# Side-chain swaps in a minibinder against a YueH-like protein

The target is a YueH-like protein from Anoxybacillus.

Target sequence: MSKMKIRKTCIHQDSTQQNVYIYENKKEQYIVVAIPYLEWSMHVTYDDFTHIESRLQQSLANVLDEQYVRPLAMKLAQWMREM

Starting binder sequence: YSIFAYLFNNGRGPRARRQRFAVMRMFDRREERAVERLGPSADAEEIEAAIEELIDDDEIEAVLRA

Predicted complex (target, then binder):
């Protein structure tokens, strides 16, 4: 059964909150996380959860400066675990 | 086939970018429709429930495999 969560977070130091969509397909055992503001998304399998913070940081580094990557990656990982 | 998911995550060409944009537009359209139905005062839980009702797992799979 699929599940959808919407979260809001500031990404840069400004106060503008941005949408984060988190879609889980339990049948196929994956999560898609998407942040339209960054034009960024990622498909994650349950096997990837062992290294999820690292995987998210590596991917987000393509669209964000280093100082913003780790805080966002940790937030995303926490939300993905709460699914 | 998992190679499509890998290319979705890591592809640098215009096709991979279009796939990622298609997923984002699909989610934005679903949220837009949910807000339109429920009104701007709906809380996140109500919006999430409405989006889950509108979600098409086959559509998401098609984007991931395109």
């Amino acid at each position: 059964m699929s599940k959808m969560k919407i979260r809001k977070t500031c990404i840069h130091q400004d106060s503008t909150q941005q949408n984060v969509y988190i879609y889980e397909n339990k049948k196929e055992q994956y999560i898609v996380v998407a942040i339209p503001y960054l034009e960024w998304s990622m498909h994650v399998t349950y096997d990837d959860f062992t290294h999820i913070e690292s995987r998210l940081q590596q991917s987000l580094a393509n669209v964000l400066d280093e100082q913003y990557v780790r805080p966002l990656a940790m937030k995303l990982a926490q939300w993905m675990r709460e699914m | 086939y998992s190679i499509f998911a890998y290319l979705f995550n890591n592809g640098r060409g215009p096709r991979a970018r279009r796939q990622r944009f298609a997923v984002m537009r699909m989610f934005d359209r679903r949220e837009e429709r949910a807000v339109e139905r429920l009104g701007p005062s709906a809380d996140a839980e109500e919006i999430e429930a409405a989006i889950e009702e509108l979600i098409d797992d086959d559509e998401i799979e098609a984007v991931l495999r395109a």

All structures and effects on binding described here come from computation, not experiment.

## 1. What do p.Phe21Met, p.Ile47Met, p.Glu52Asn and p.Asp57Ser do to the starting binder?

Result: Predicted binding is about the same, so the start remains the working design.

Binder Asn52 keeps glutamate's hydrogen bond to the backbone of target Met4 but no longer lies against Lys3 and Met4. The short Ser57 loses hydrogen bonds to target Ser2 and Tyr23, and Met47 gives up a marginal contact with target Ile6. Met21 gains a contact with target Glu39, so small gains and losses may cancel.

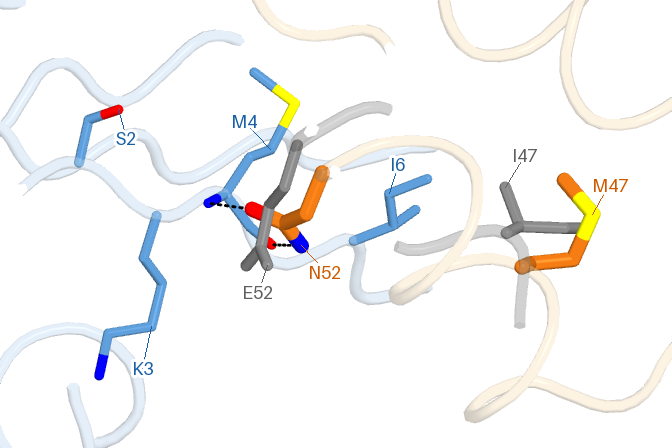
The swaps p.Glu52Asn and p.Ile47Met near target Lys3, Met4 and Ile6, with old side chains gray, new ones orange and target residues blue. Throughout, dashed lines are the polar contacts of just the one model drawn; some don't hold up in repeat predictions, and the text doesn't count them.

## 2. How does the binder fare with p.Ala5Thr and p.Ile51Val?

Result: It is predicted to bind more tightly, and both swaps enter the working design.

Binder Thr5 rests against target His43 as alanine did and adds a hydrogen bond to it. Val51, one carbon smaller than isoleucine, still meets target Met4 and Ile6, although binder Glu31 loses touch with the latter. The new hydrogen bond may help, but neither swap is tested alone.

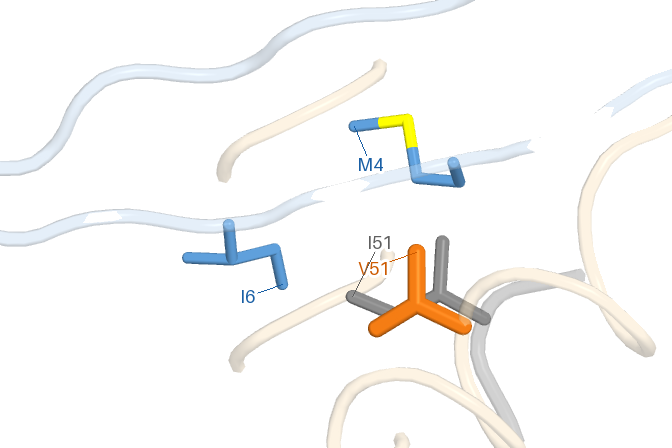
The swap p.Ile51Val beside target Met4 and Ile6.

## 3. What follows from p.Thr5Gln with p.Glu48Val?

Result: Predicted affinity falls sharply, and the variant is set aside.

No reliable bound structure emerges, so only the old contacts offer clues. Binder Thr5 hydrogen-bonds to target His43, while binder Glu48 forms a salt bridge with target Arg7 and a hydrogen bond to the backbone of target Ile6. Valine's side chain can make neither of glutamate's bonds, a plausible cause of the fall.

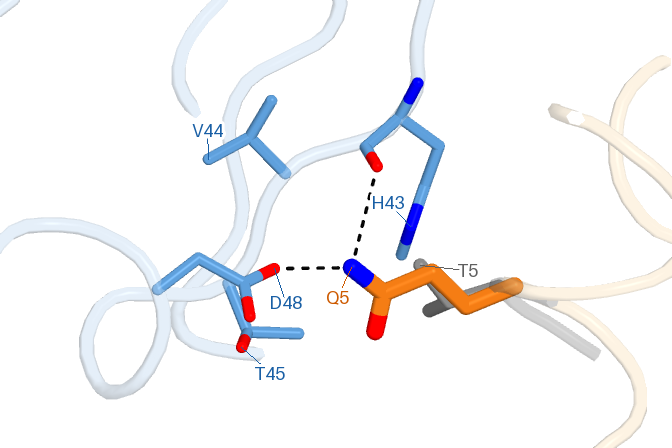
The swap p.Thr5Gln near target His43, Thr45 and Asp48.

## 4. Where do p.Asp28Met and p.Glu48Lys leave the binder?

Result: The variant scores below the working design and is not kept.

Binder Lys48 puts a positive charge near target Arg7, replacing a salt bridge with likely repulsion, and the bond to the target's Ile6 backbone disappears. Met28 stays against target Tyr21 and Pro36 without aspartate's hydrogen bond. The charge reversal seems the likelier cause, even though binder Glu52 gains a salt bridge with target Lys5 as it loses its own backbone bond.

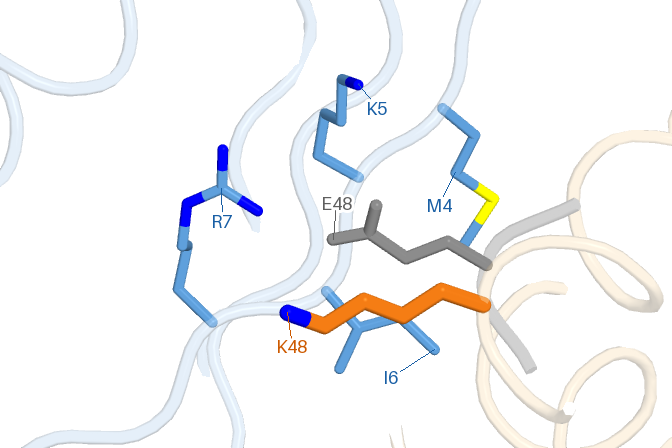
The swap p.Glu48Lys beside target Lys5, Ile6 and Arg7.

## 5. What happens with p.Tyr1Arg and p.Phe27Trp?

Result: Predicted binding is far weaker, and neither swap is retained.

The variant cannot be placed on the target with confidence. In the working design, Tyr1 only grazes the target, whereas Phe27 sits among target Met4, Tyr21, Tyr23 and Ala34. Tryptophan's double ring may be too bulky for that hydrophobic site.

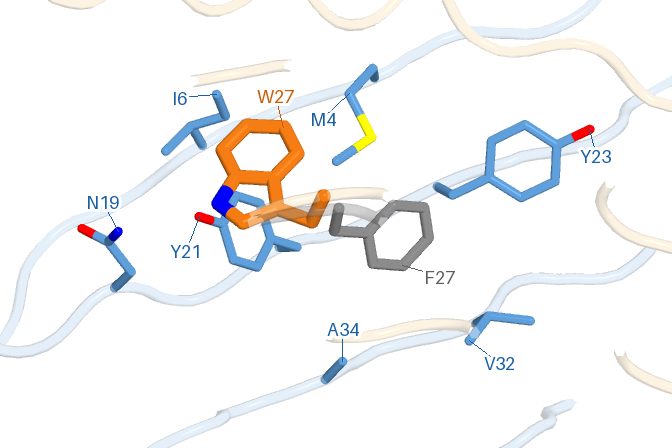
The swap p.Phe27Trp, laid onto the working design's pose, among target Met4, Tyr21, Tyr23 and Ala34.

## 6. How do p.Phe4Tyr, p.Thr5Gln, p.Val51Leu and p.Leu64Tyr add up?

Result: Predicted affinity is essentially unchanged, and the working design stands.

Binder Gln5 hydrogen-bonds to target Asp48 and the His43 backbone, and Leu51 extends to target Tyr21. Tyr64 leaves target Tyr30 but bonds to target Ser41. Meanwhile, binder residues 4 and 8 both lose their hold on target His43, perhaps offsetting the gains. Since glutamine is tolerated here, p.Glu48Val becomes the stronger suspect in variant 3.

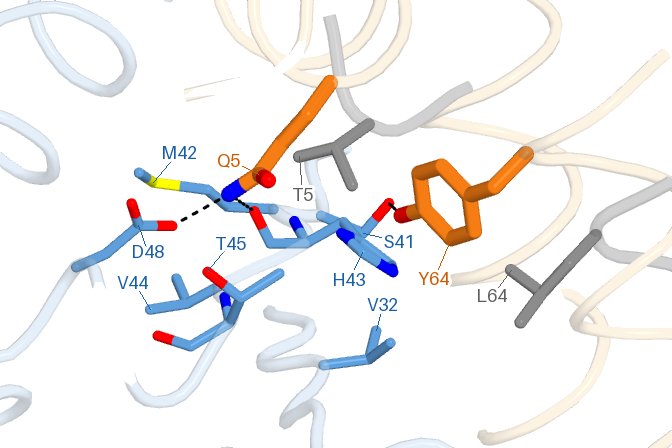
The swaps p.Thr5Gln and p.Leu64Tyr near target Val32, Ser41, His43 and Asp48.

## 7. What comes of p.Thr5Ala, p.Met24Ile, p.Asp28Met and p.Asp57Glu?

Result: Predicted affinity rises greatly, and all four swaps are carried forward.

Binder Ile24 keeps methionine's contacts with target Pro36, Glu39 and Trp40 and adds Ser41. Met28 covers target Tyr21 and Pro36, whose rings may suit a nonpolar neighbour better than a partly buried charge. Binder Phe27 now also reaches target Val32, and the backbones of binder Tyr1 and Arg20 bond to target Asp47 and Ser41, respectively.

Several hydrogen bonds are lost, including those from position 5 to target His43, from 28 to target Tyr21 and from 57 to target Tyr23. Better packing plausibly outweighs them, though no single swap can take the credit.

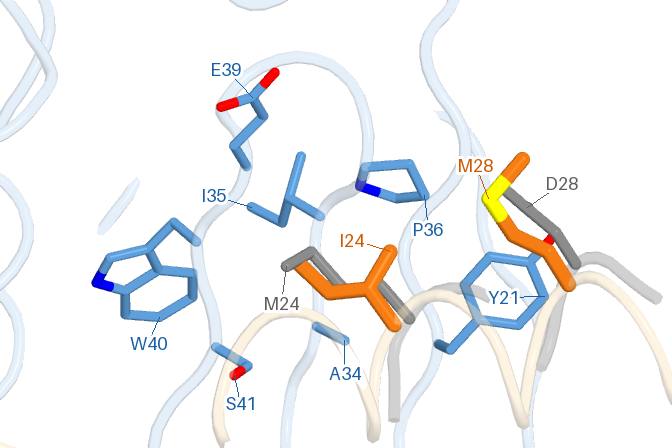
The swaps p.Met24Ile and p.Asp28Met beside target Tyr21, Pro36, Glu39, Trp40 and Ser41.

## 8. What is the effect of p.Phe27Met with p.Leu64Thr?

Result: The pair is predicted to weaken binding greatly and is dropped.

Binder Met27 retains target Met4, Tyr21 and Val32 but misses Tyr23 and Ala34, which the phenyl ring reached. The smaller, more polar Thr64 keeps target His43 and loses Tyr30 and Val32. Both swaps thin the hydrophobic cover over the target's strands, so either could be responsible.

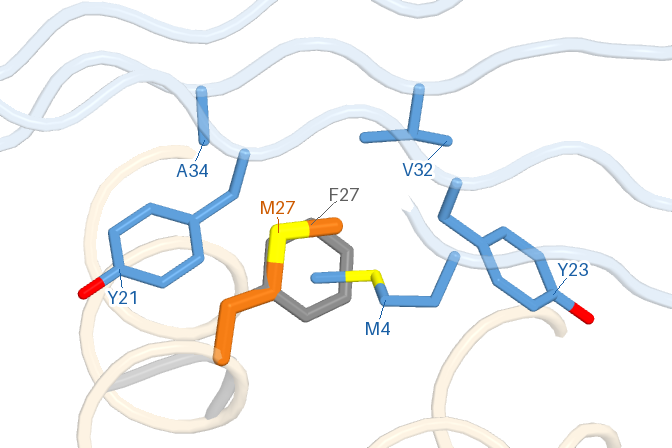
The swap p.Phe27Met among target Met4, Tyr21, Tyr23, Val32 and Ala34.

## 9. How does a variant with p.Phe4His and p.Glu48Tyr compare?

Result: It scores far below the working design, which stays in place.

Binder position 4 only brushes target His43 with either side chain. Tyr48 preserves the contact and backbone hydrogen bond with target Ile6, but lacks the salt bridges that Glu48 now makes with target Lys5 and Arg7. This suggests that the negative charge itself matters.

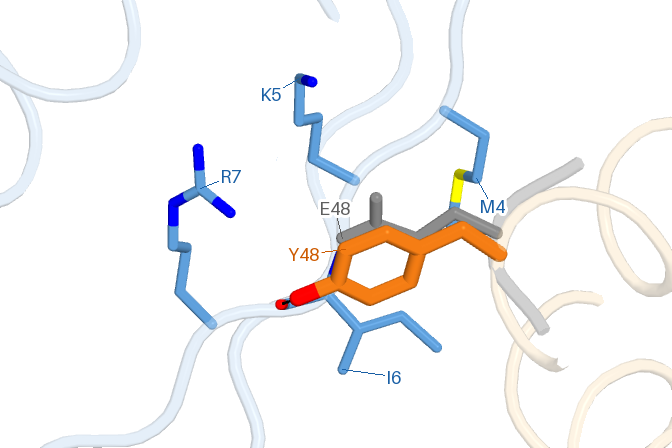
The swap p.Glu48Tyr beside target Lys5, Ile6 and Arg7.

## 10. What about p.Ala5Val, p.Phe27Arg, p.Glu31Asn and p.Leu64Met?

Result: The variant is predicted to bind far more weakly and is discarded.

Its bound position is too uncertain to reveal new contacts. Arg27 would bring a charge into phenylalanine's hydrophobic site, probably at a high cost, and Asn31 may be too short to keep glutamate's hydrogen bond to target Tyr21. The other two swaps alter side chains touching target His43 and could also contribute.

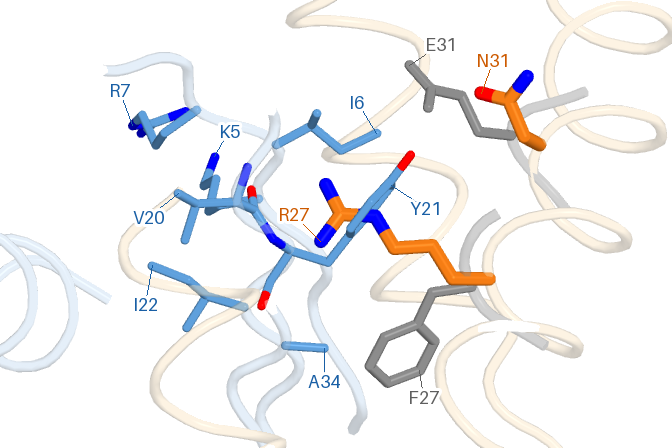
The swaps p.Phe27Arg and p.Glu31Asn, laid onto the working design's pose, near target Ile6, Tyr21 and Ala34.

## 11. Which way do p.Met28Arg and p.Glu48Gly move the prediction?

Result: Predicted affinity falls, so Met28 and Glu48 stay.

Binder Arg28 trades contact with target Tyr21 for a salt bridge with target Glu39. Gly48, having no side chain, forfeits the bridges to target Lys5 and Arg7. The binder also shifts, and its Tyr1, Ala5 and Phe8 each lose a contact. The new ion pair apparently cannot make up the difference.

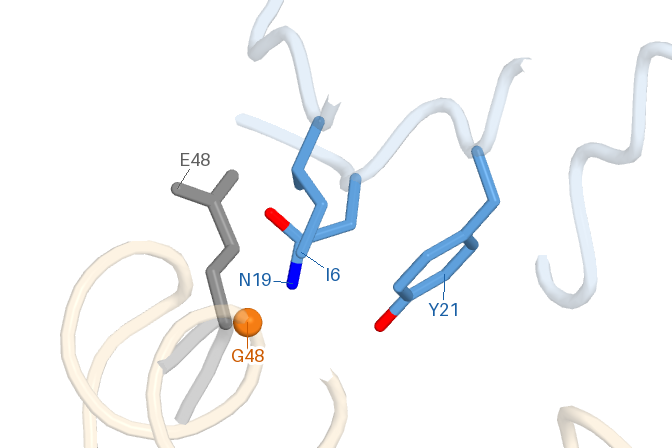
The swap p.Glu48Gly near target Ile6, Asn19 and Tyr21, with the old binder laid onto the new pose.

## 12. What do p.Asn9Ser, p.Phe27Gln, p.Glu48Pro and p.Glu57Lys do together?

Result: They are predicted to weaken binding severely, and none is kept.

Without a trustworthy model of the complex, the causes remain guesses. Ser9 may not reach the backbone of target His43 as asparagine does, and Gln27 puts a polar group in a hydrophobic site. Pro48 removes the charge facing target Lys5 and Arg7 and may distort the binder's third helix, while Lys57 replaces a hydrogen-bond partner of target Ser2.

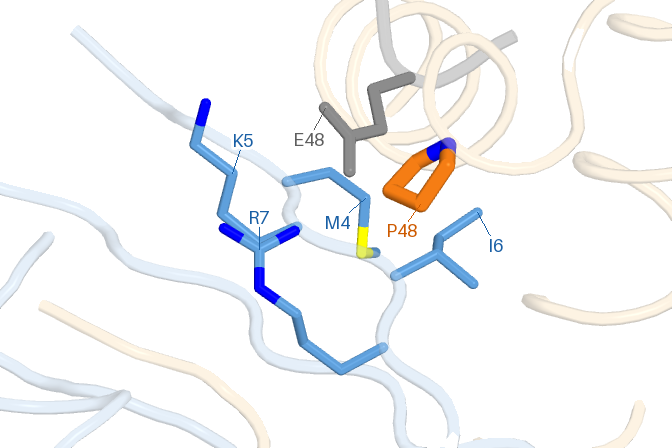
The swap p.Glu48Pro, laid onto the working design's pose, beside target Lys5, Ile6 and Arg7.

## 13. How does the binder respond to p.Asn9Ile and p.Phe27Tyr?

Result: Predicted binding is much weaker, leaving the working design unchanged.

Again, no dependable bound arrangement is found. The side chain of Ile9 cannot hydrogen-bond to the backbone of target His43, and Tyr27 adds a hydroxyl that may lack room or a partner in phenylalanine's site. This variant cannot separate the two effects.

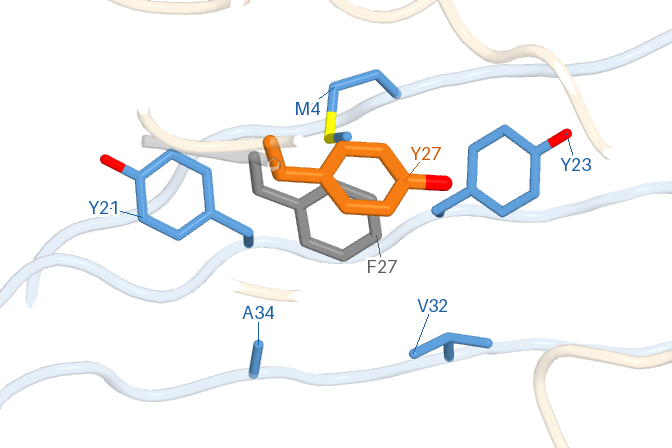
The swap p.Phe27Tyr, laid onto the working design's pose, among target Met4, Tyr21, Tyr23, Val32 and Ala34.

## 14. What does p.Phe21Arg do alone?

Result: It is predicted to strengthen binding and joins the working design.

Phe21, on the binder's second helix, has no lasting contact with the target, and Arg21 only skims target Glu39. Binder Val23 also comes to rest against target Val32. A positive charge near an acidic residue may help, but these sparse contacts do not fully explain the gain.

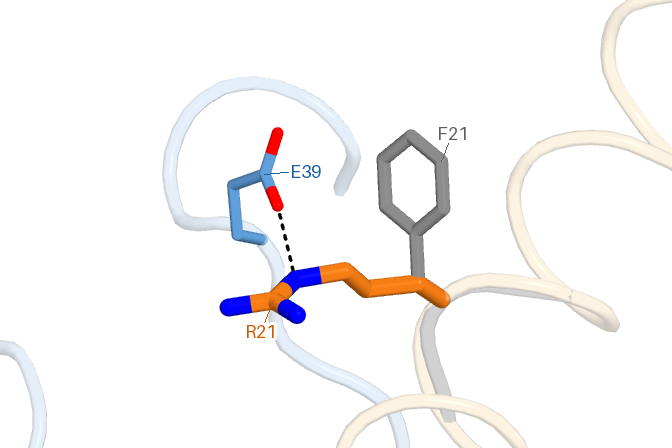
The swap p.Phe21Arg near target Glu39.

## 15. And p.Asn9Leu by itself?

Result: Predicted affinity falls steeply, so Asn9 stays.

Leucine is close to asparagine in size and still lies against target Met42 and His43, but it cannot hydrogen-bond to the His43 backbone. Binder Asn10 picks up such a bond instead, while binder Tyr1, Ala5 and Phe8 lose contacts. This isolated swap suggests that the Asn9 amide holds the first helix in register with the target strand.

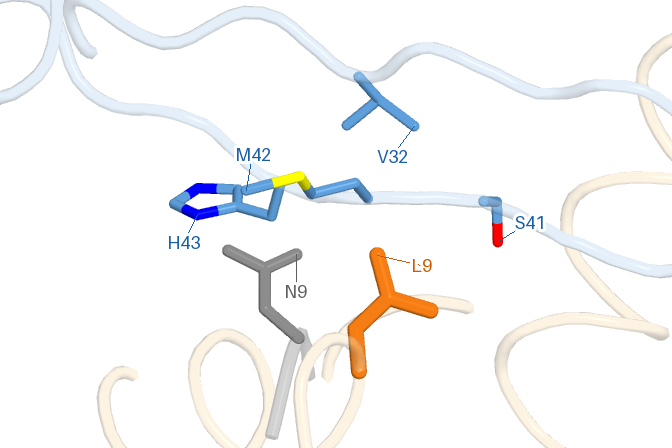
The swap p.Asn9Leu near target Ser41, Met42 and His43, with the old binder laid onto the new pose.

## 16. What is the outcome of p.Arg12Met?

Result: The variant scores below the working design and is not adopted.

Arg12, in a binder loop, makes glancing contact with target Asn62, and methionine has no steady partner. Elsewhere, binder Glu61 ends up near the like charge of target Glu28. Neither change clearly accounts for the outcome.

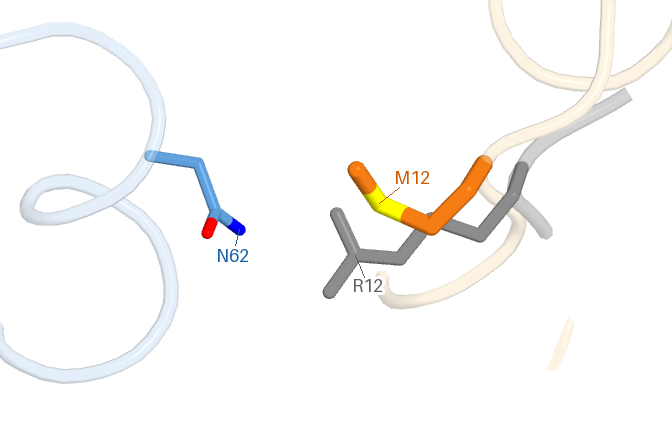
The swap p.Arg12Met near target Asn62.

## 17. How does p.Glu61Arg play out?

Result: The variant is predicted to bind more weakly, and Glu61 is retained.

On the binder's fourth helix, Glu61 lies against target Tyr30 and hydrogen-bonds to it. Arg61 exchanges both interactions for a salt bridge with target Glu28, and binder Tyr1, Val23 and Ile24 each lose a contact. The bridge seems worth less than the fit it displaces.

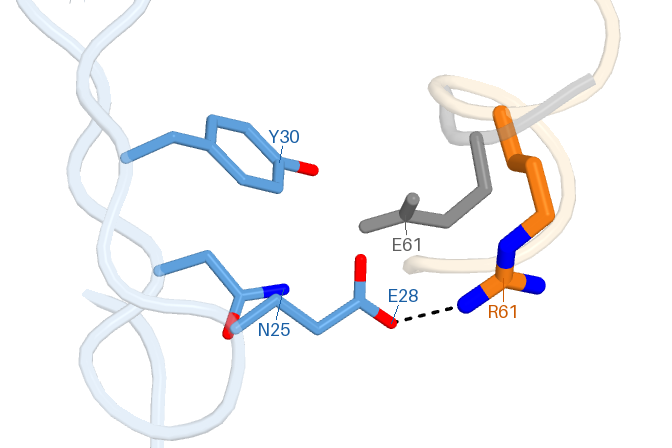
The swap p.Glu61Arg beside target Asn25, Glu28 and Tyr30.

## What does this target want from a binder?

The overall best is variant 14, predicted to bind far more tightly than the start. It carries p.Phe21Arg, p.Met24Ile, p.Asp28Met, p.Ile51Val and p.Asp57Glu.

Final binder sequence: YSIFAYLFNNGRGPRARRQRRAVIRMFMRREERAVERLGPSADAEEIEAAVEELIDEDEIEAVLRA

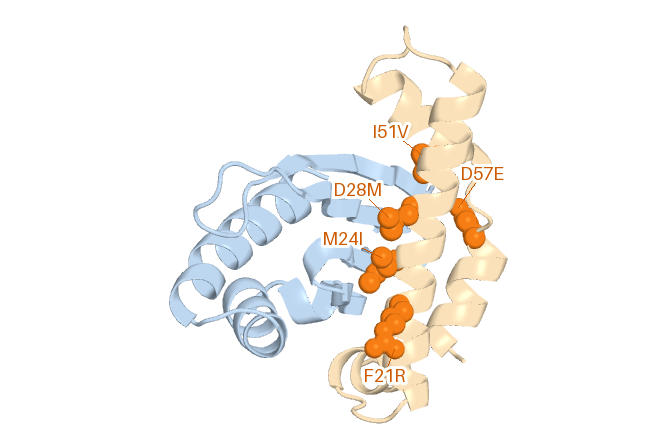
The whole final complex, with the target pale blue, the binder pale orange and side chains that differ from the start as orange spheres.

The predictions favor a nonpolar face on the binder's second helix. Phe27 sits among target Met4, Tyr21, Tyr23, Val32 and Ala34, while Ile24 and Met28 meet target Pro36. Every variant replacing Phe27, whether with a larger, more flexible, polar or charged residue, scores far lower, although each also carries other swaps. On the fourth helix, a large side chain such as Leu64 appears useful over target Val32.

Around this face, the predictions favor specific polar partners: the Asn9 amide for the backbone of target His43, the negative Glu48 for target Lys5 and Arg7, and Glu61 for target Tyr30. Single swaps support Asn9 and Glu61, while the case for Glu48 rests on several combined variants. At the rim, arginine is preferred to methionine at position 12 and to phenylalanine at 21, for less clear reasons. Positions 5, 51 and 57 appear more tolerant.

By these predictions, a designer should avoid replacing Phe27, removing the hydrogen bond at position 9, neutralizing or reversing the charge at 48, and giving up established packing for a new salt bridge.